The binder covered a largely hydrophobic surface of acyl-coenzyme A thioesterase THEM4 from Leptonema, where aromatic side chains from several helices lay beside strand residues and a proline-containing loop near the N-terminus. All structures and binding effects described here were calculated, and none was measured.

Target sequence: MQIPADAITLPFAPSRLLLSLDRKLEQYYDEKHETFWFRFHPGKKVEGPPHHVHGGFLATLMDEAMGSVAWLNGFTVVTHRLHMEYRKPVPLKKRHTVRSTVAEKQKRRIITESSLFDDEGNVLTGARGEFFIIDFARLGDIPDEYRVFHDFHELRRQGKGVGAAFAALQSEKG

Starting design: MLTKEEKRKKLKLELAIYRAYKAGAFFMLRIYKKIGSGMAPDAEERIKYLDKMIKKVKKELKKLS

The two are predicted to dock like this:
Amino acid sequence: MQIPADAITLPFAPSRLLLSLDRKLEQYYDEKHETFWFRFHPGKKVEGPPHHVHGGFLATLMDEAMGSVAWLNGFTVVTHRLHMEYRKPVPLKKRHTVRSTVAEKQKRRIITESSLFDDEGNVLTGARGEFFIIDFARLGDIPDEYRVFHDFHELRRQGKGVGAAFAALQSEKG
Amino acid sequence: MLTKEEKRKKLKLELAIYRAYKAGAFFMLRIYKKIGSGMAPDAEERIKYLDKMIKKVKKELKKLS
């Protein structure tokens, strides 16, 4: 497993569930392959089986990763279905890496795939997510406080890179 | 080692990212409240965290001005 050296480092913005379980979560986005990455060292707070990560934490982590890759691709989503495959136990106190991608864009759904790797490149856990897309137009006019979020998503849907899309938002606020 | 200008650019990018995240969390909060979802507190906690981080980045930017 290898996170690309030119991947964009994203600031930490955890869901409440991940914040309460583990705070050492690194996040990256690889623009070339349009992949989202987590990297973390699980400690005792997320233990399930002795010396191994709880399956529920793995599901939470990988659901977050798959939702994040959808969001960074310009779509606000909610999880509809989550399919987990626990192939091998995930040991505590070792570095692990999650890679997530958009596998398919449908009219009202985003299909995602995710894999969790050890440092040797073995896939320990697999996941597939099906997400509903939330339609902004259905919610009426976009208030000013939501404008930056909408503008970022429009730029992403137009094909602007993640870094460039975020940078374009800077010039509007000065 | 980053120059002053490179550090300023990095902080401005972080600020834009946090603002976009906060706007997204506000949007989800509005949806959760409209449908009566128990996930509204999760969105509220994310907004609170993001407000803290935005304030922190703004302080760092001021130090470089």

This 65-residue minibinder had two helices. Helix 1 ran across the target's Pro11, Trp71, Tyr146, Phe149 and Phe166, while helix 2 met the target loop from Phe12 to Arg16. Each design was made from the running best, initially the starting design, and compared with it. Substituted residues always belong to the binder.

The first design combined Tyr18→Glu, Ala23→Leu and Arg46→Leu. Tyr18 had rested on the target's Pro11, Ala23 on its Tyr146 and Phe149, and Arg46 on its Ser15. The set was predicted to be very harmful and was dropped. No reliable binding geometry emerged, so new contacts could not be read. Leucine may have been too large for the space against the two aromatic rings, though either other change could have contributed.

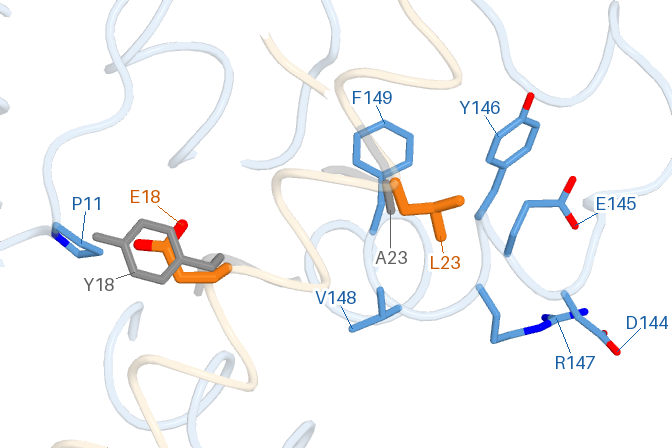
Ala23→Leu and Tyr18→Glu overlaid on the earlier pose near target Pro11, Tyr146 and Phe149, with old side chains gray, new ones orange and target residues blue. Only one of the repeated predictions is pictured each time, with dashes for its possible hydrogen bonds; the text goes by what most predictions agree on, which may be fewer bonds.

Ala20→Gln changed a small helix 1 residue that lay against the target's Phe166. This substitution alone was expected to reduce affinity sharply, and it was not kept. The binder could not be placed with confidence. A long side chain ending in a polar amide probably suited these aromatic surroundings poorly, since burying an amide is costly without hydrogen-bond partners.

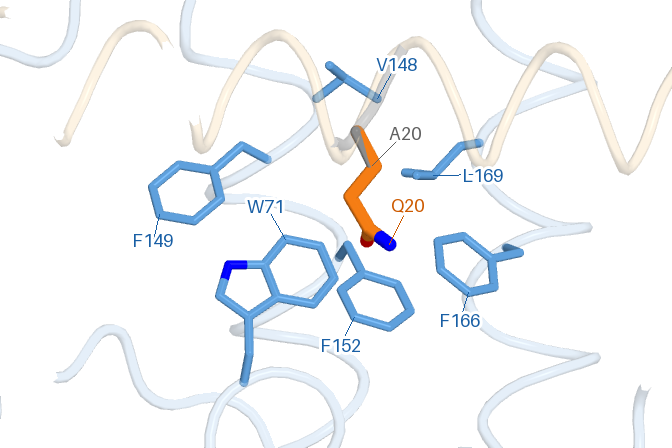
Ala20→Gln overlaid on the earlier pose among target Trp71, Phe149, Phe152 and Phe166.

Ala23→Lys, Phe27→Glu and Ile31→Val were tried together. Ala23 had touched target Tyr146 and Phe149, Phe27 had nestled among target Thr76, Phe136, Leu139 and Phe149, and Ile31 had met target Ile134. The prediction was a large loss of affinity, leaving the starting design in place. No dependable pose was found. Putting two charged groups into a nonpolar patch while removing a well-packed ring was a plausible cause.

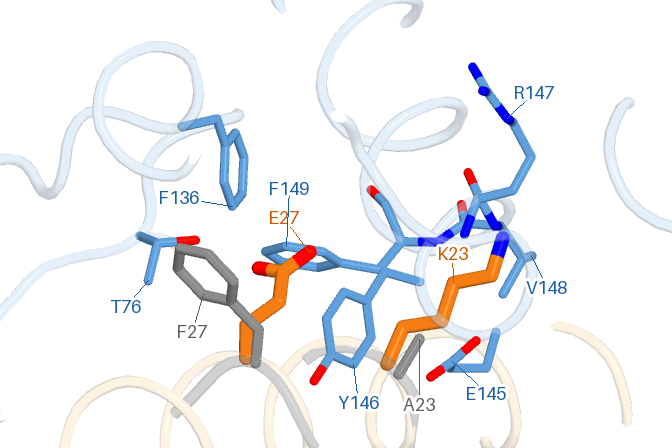
Phe27→Glu and Ala23→Lys overlaid on the earlier pose beside target Thr76, Phe136, Tyr146 and Phe149.

Another design carried Lys12→Leu, Tyr21→Ser, Arg46→Phe and Leu50→Phe. On the target, Lys12 had contacted Gln170, Tyr21 had covered Ala13 and Trp71, Arg46 had met Ser15, and Leu50 had only grazed Ala13. The combination was predicted to be harmful and was set aside. Its placement was uncertain. Serine could hardly have covered the surface that the tyrosine ring did, but that loss was not separated from the other changes.

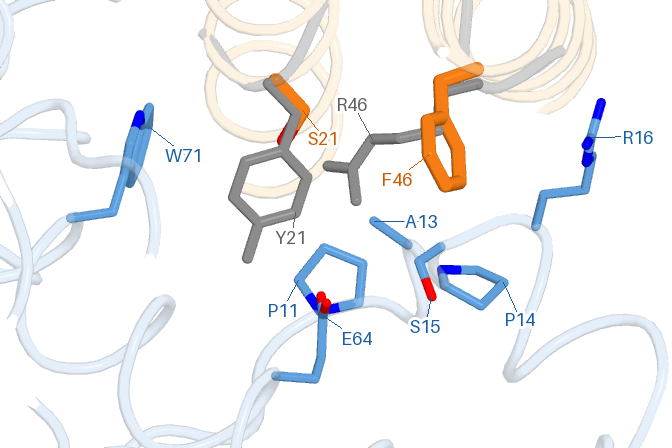
Tyr21→Ser and Arg46→Phe overlaid on the earlier pose near target Ala13, Ser15 and Trp71.

Leu13→Phe, Arg19→Lys, Phe26→Gln and Asp42→Gly came as a group. Leu13 had leaned on target Phe166, and Arg19 had brushed target Val148. Phe26 had lain against target Tyr146 and hydrogen-bonded to it through the binder backbone, while Asp42 had contacted target Arg16 and bonded to its backbone. These substitutions were expected to reduce affinity and were discarded. With no trustworthy pose, the cause stayed open. Lost nonpolar contact at position 26 and a helix-weakening glycine at 42 were both candidates.

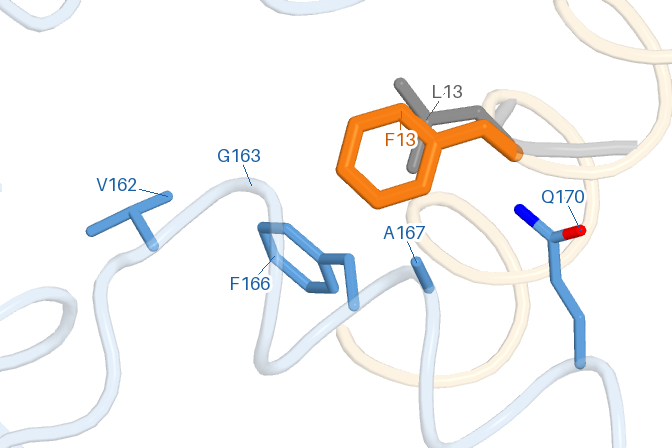
Leu13→Phe overlaid on the earlier pose near target Phe166, Ala167 and Gln170.

Leu13→Asp altered the residue against target Phe166 on its own. It was predicted to be strongly harmful, so leucine stayed. The complex again lacked a well-defined arrangement. Aspartate is short, charged and a poor helix former, and it probably offered the phenyl ring little to pack against.

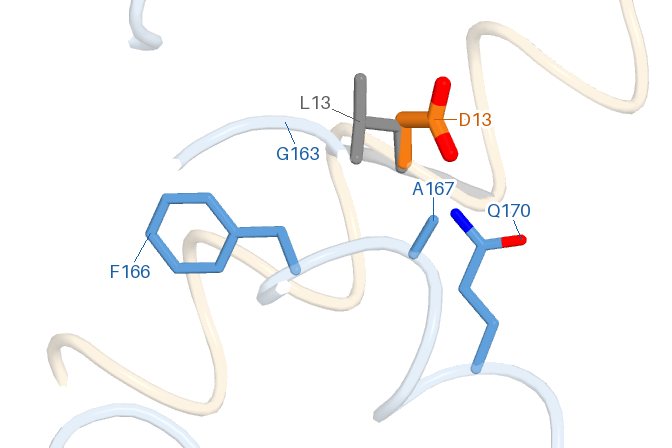
Leu13→Asp overlaid on the earlier pose beside target Gly163, Phe166, Ala167 and Gln170.

Ala20→Val returned to the alanine that touched target Phe166. The substitution was expected to enhance affinity greatly, and this design became the running best. Valine reached the target's Trp71, Val148 and Phe152 as well as Phe166. Its compact, branched side chain apparently filled a hydrophobic pocket that alanine had left partly empty, without the length or polarity of glutamine. Helix 2 lost the contacts of Arg46 with target Ser15 and Tyr49 with target Phe12, evidently an affordable cost.

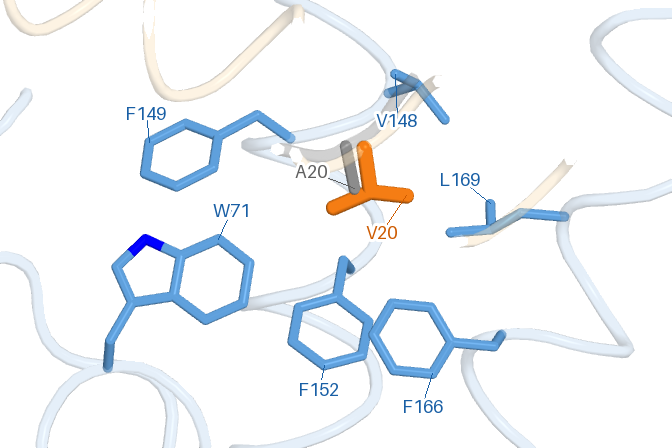
Ala20→Val among target Trp71, Val148, Phe149, Phe152, Phe166 and Leu169.

Phe26→Ile replaced a ring that, in the new running best, lay against target Glu145. It was predicted to be helpful and was carried forward. Isoleucine retained that contact and also packed against target Tyr146. The smaller hydrophobic side chain may have fitted more closely along this edge of the site.

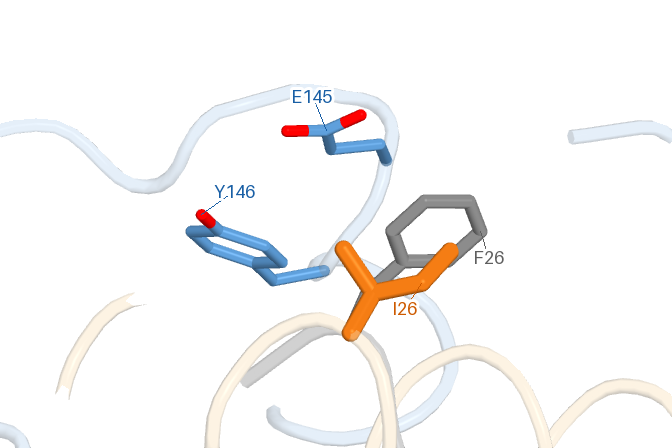
Phe26→Ile beside target Glu145 and Tyr146.

Arg30→His exchanged a residue that both packed against and hydrogen-bonded to target Tyr146. The change was predicted to be harmless but brought no clear gain, and arginine was retained. Histidine made both kinds of contact with the same tyrosine, which probably explained why the two were interchangeable.

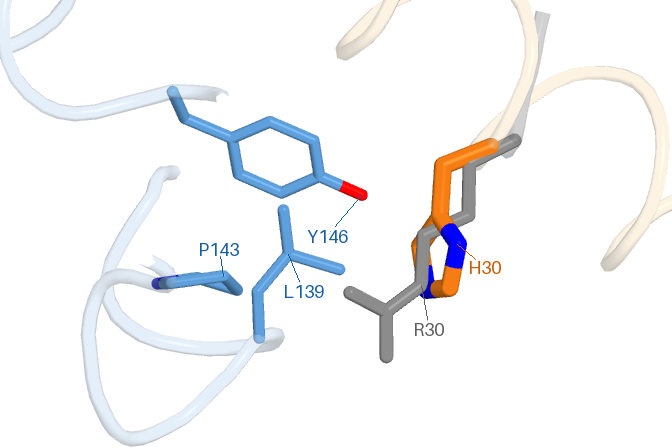
Arg30→His near target Leu139, Pro143 and Tyr146.

Lys22→Arg involved a helix 1 position with no persistent contact with the target. Affinity was expected to stay about the same, and the running best stood. Arginine found no steady partner either, as might be anticipated when one positive residue replaces another away from the interface.

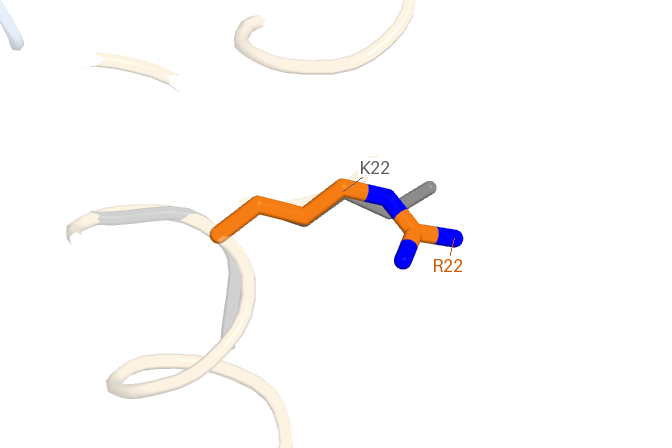
Lys22→Arg, with no target residue close enough to be drawn.

Ala23→Gly, Met28→Phe and Lys58→Arg were introduced together. Ala23 had sat against target Tyr146 and Phe149, Met28 had touched target Ile134, and Lys58 had made no lasting target contact. The trio was expected to enhance affinity, and all three entered the running best. Phe28 spread over the target's Thr76, Val78 and Ile134, Arg58 formed a salt bridge with target Glu172, and Gly23 only skimmed the surface. Binder Val20 also gained target Phe149, while binder Arg19 and Tyr21 bonded to the target backbone at Leu169 and Pro11, respectively. Broader packing by the ring and a closer approach allowed by glycine were both plausible, but neither was tested alone.

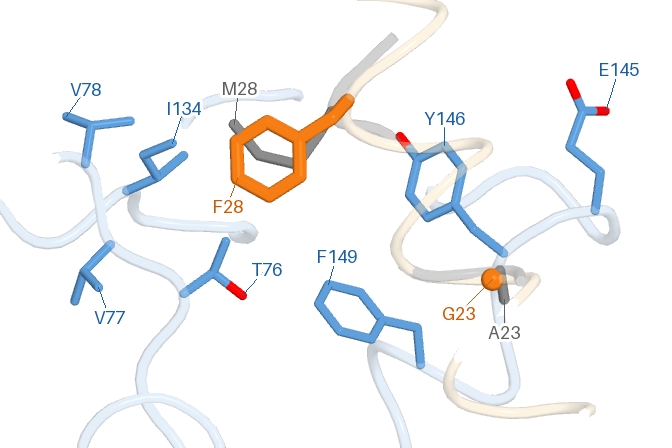
Met28→Phe and Ala23→Gly near target Thr76, Val78, Ile134, Tyr146 and Phe149.

The next design contained Ala16→Leu, Val20→Phe, Asp42→Trp and Arg46→Val. Ala16 had touched target Gln170, and Val20 had occupied the pocket of target Trp71, Phe149, Phe152 and Phe166. Asp42 had formed a salt bridge with target Arg16, and Arg46 had bonded to the backbone of target Ala13. A steep fall in affinity was predicted, and the design was rejected. Leu16 and Phe20 actually touched more of the target, including Leu169 and Leu72, respectively. However, the salt bridge and the bonds from binder Arg19, Tyr21 and Arg46 to the target backbone disappeared, as did the packing of Tyr21 on target Trp71. The bulkier residues may have wedged helix 1 out of its seat.

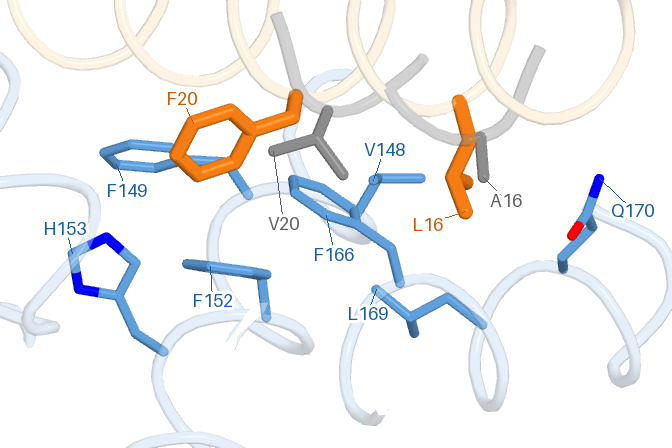
Val20→Phe and Ala16→Leu among target Val148, Phe149, Phe152, Phe166 and Leu169.

Ala16→Lys, made singly, lengthened the residue next to target Gln170. It was predicted to be harmful and was not adopted. Lysine lay against target Ala167 and Leu169 and hydrogen-bonded to their backbone, while binder Arg19 shifted its backbone bond from target Leu169 to Gln170. These contacts did not readily explain the loss, although the position may simply have favored a small residue.

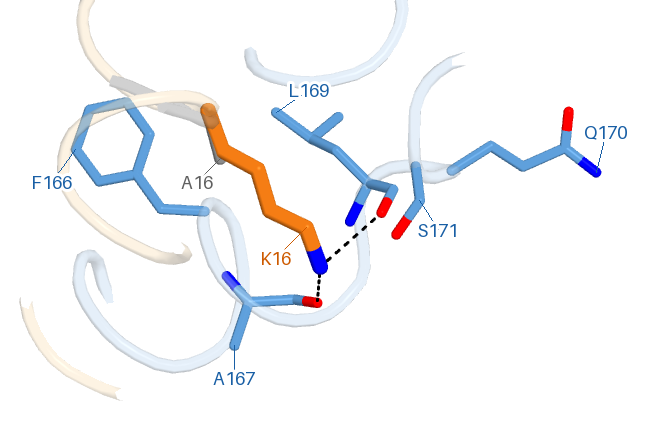
Ala16→Lys beside target Phe166, Ala167, Leu169 and Gln170.

Leu13→His, Ile17→Val, Gly24→Arg and Tyr49→Trp made up another design. On the target, Leu13 had contacted Phe166, Ile17 had touched Pro11 and Phe166, Gly24 had scarcely reached Phe149, and Tyr49 had rested on Ala13 and Pro14. Together they were predicted to be helpful, giving a new running best. His13 stayed against Phe166 and hydrogen-bonded to the backbone of target Thr9; unlike aspartate, it offered a usually neutral ring. Val17 added target Leu10, Arg24 lay along target Trp71 and Phe149, and Trp49 extended to target Arg23. Arginine can pair well with aromatic rings, but the gain could not be assigned to one substitution. It came despite loss of the salt bridge from binder Arg58.

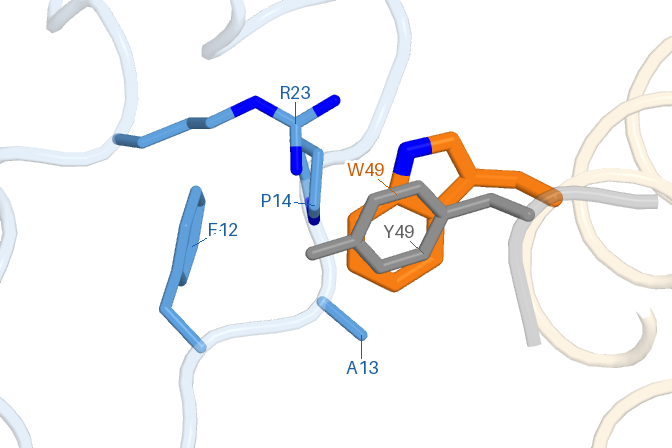
Tyr49→Trp beside target Phe12, Ala13, Pro14 and Arg23.

Glu14→Lys, Tyr21→Lys, Ile26→Asn and Ile31→Val were then combined. Glu14 had touched target Pro11. Tyr21 had packed on target Ala13 and Trp71, with hydrogen bonds to target Gln27 and the Pro11 backbone. Ile26 had met target Glu145 and Tyr146, and Ile31 target Ile134 and Leu139. The design was expected to reduce affinity severely and was abandoned. It yielded no credible pose. Removing the tyrosine's combined packing and bonding, along with nonpolar surface at 26 and 31, probably weakened several attachment points at once.

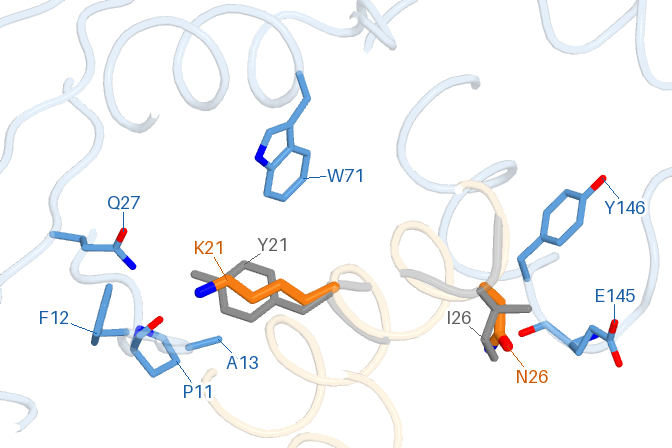
Tyr21→Lys and Ile26→Asn overlaid on the earlier pose near target Pro11, Gln27, Trp71, Glu145 and Tyr146.

Phe28→Tyr was joined by Glu45→Arg and Arg46→Glu. Phe28 had covered target Thr76, Val78 and Ile134, Glu45 had formed a salt bridge with target Arg16, and Arg46 had bonded to the backbone of target Ala13. Overall the set was predicted to be harmless, without displacing the running best. Tyr28 kept Thr76 and traded its other packing for a bond to the backbone of target Val77. Arg45 put positive charge near target Arg16, Glu46 made only glancing contact, and binder Arg58 regained its salt bridge. Gains and losses may have cancelled, or these helix 2 contacts may have mattered little.

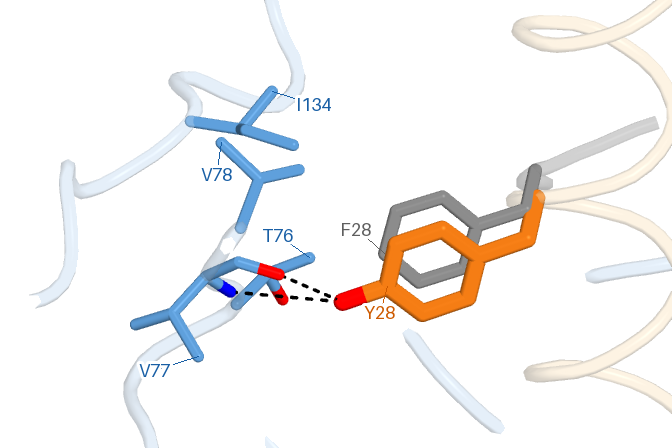
Phe28→Tyr beside target Thr76, Val77, Val78 and Ile134.

Glu14→Leu, Phe27→Ile and Glu45→Leu were tested as a set. Glu14 had touched target Pro11, and Glu45 had paired with target Arg16. Phe27 had been surrounded by the target's Thr76, Ile134, Phe136, Leu139, Tyr146 and Phe149. Affinity was expected to fall, so the substitutions were left out. Leu14 kept its contact, and Leu45 touched Arg16 without a salt bridge. Ile27 no longer reached Thr76, Ile134 or Leu139, and binder Tyr21 lost its bond to target Gln27. Underfilling the pocket at 27 seemed the likeliest cause, since the preceding design had tolerated losing both that bond and the salt bridge.

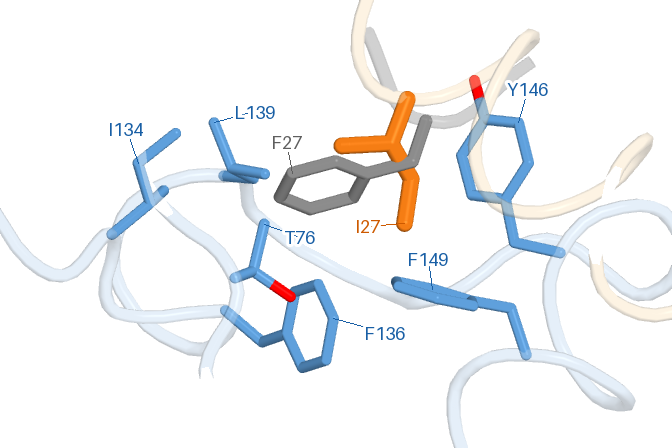
Phe27→Ile among target Thr76, Ile134, Phe136, Leu139, Tyr146 and Phe149.

Asp42→Tyr replaced a helix 2 residue that lay against target Arg16 and formed a salt bridge with it. The predicted effect was neutral, and aspartate remained. Tyrosine preserved the packing without the charge pair. Either the ring compensated or the salt bridge had contributed little.

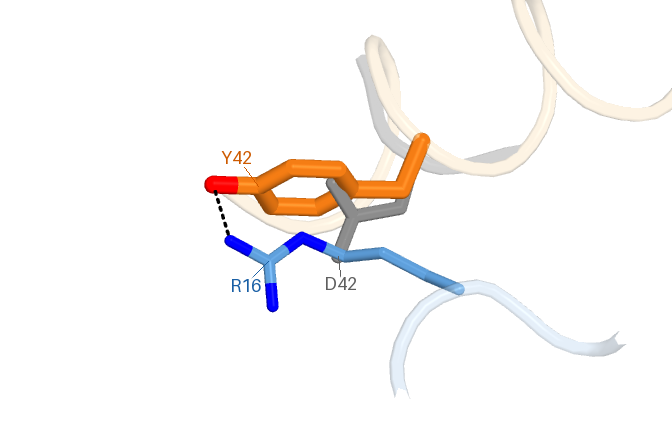
Asp42→Tyr beside target Arg16.

The best design overall carried Leu13→His, Ile17→Val, Ala20→Val, Ala23→Gly, Gly24→Arg, Phe26→Ile, Met28→Phe, Tyr49→Trp and Lys58→Arg. It was expected to bind far more strongly than the starting design, and its interface was modelled with confidence.

Final sequence: MLTKEEKRKKLKHELAVYRVYKGRAIFFLRIYKKIGSGMAPDAEERIKWLDKMIKKVRKELKKLS

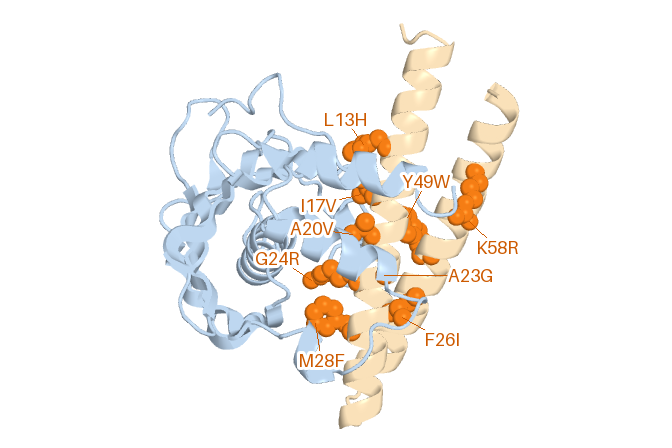
The whole final complex, with the target pale blue, the binder pale orange and side chains that differ from the start shown as orange spheres.

The predictions favored a binder whose helix 1 matched the target's hydrophobic pockets in size. The clearest preference was for a compact nonpolar residue, valine, at binder position 20, among target Trp71, Phe149, Phe152 and Phe166. Isoleucine at 26 was also supported on its own. Evidence from combined substitutions favored keeping Phe27 in the pocket around target Phe136 and Leu139, Tyr21 between target Pro11 and Trp71, and a very small residue at 23. His13, Val17, Arg24, Phe28 and Trp49 belonged to favorable sets, though their individual worth was unresolved. Binder positions 22, 30 and 42 accepted the replacements tried singly, and individual salt bridges to target Arg16 appeared dispensable. The predictions argued against aspartate at 13, lysine at 16 and glutamine at 20 and, less directly, against added bulk at 16, 20 or 23, polar residues at 26, and removing the rings at 21 or 27.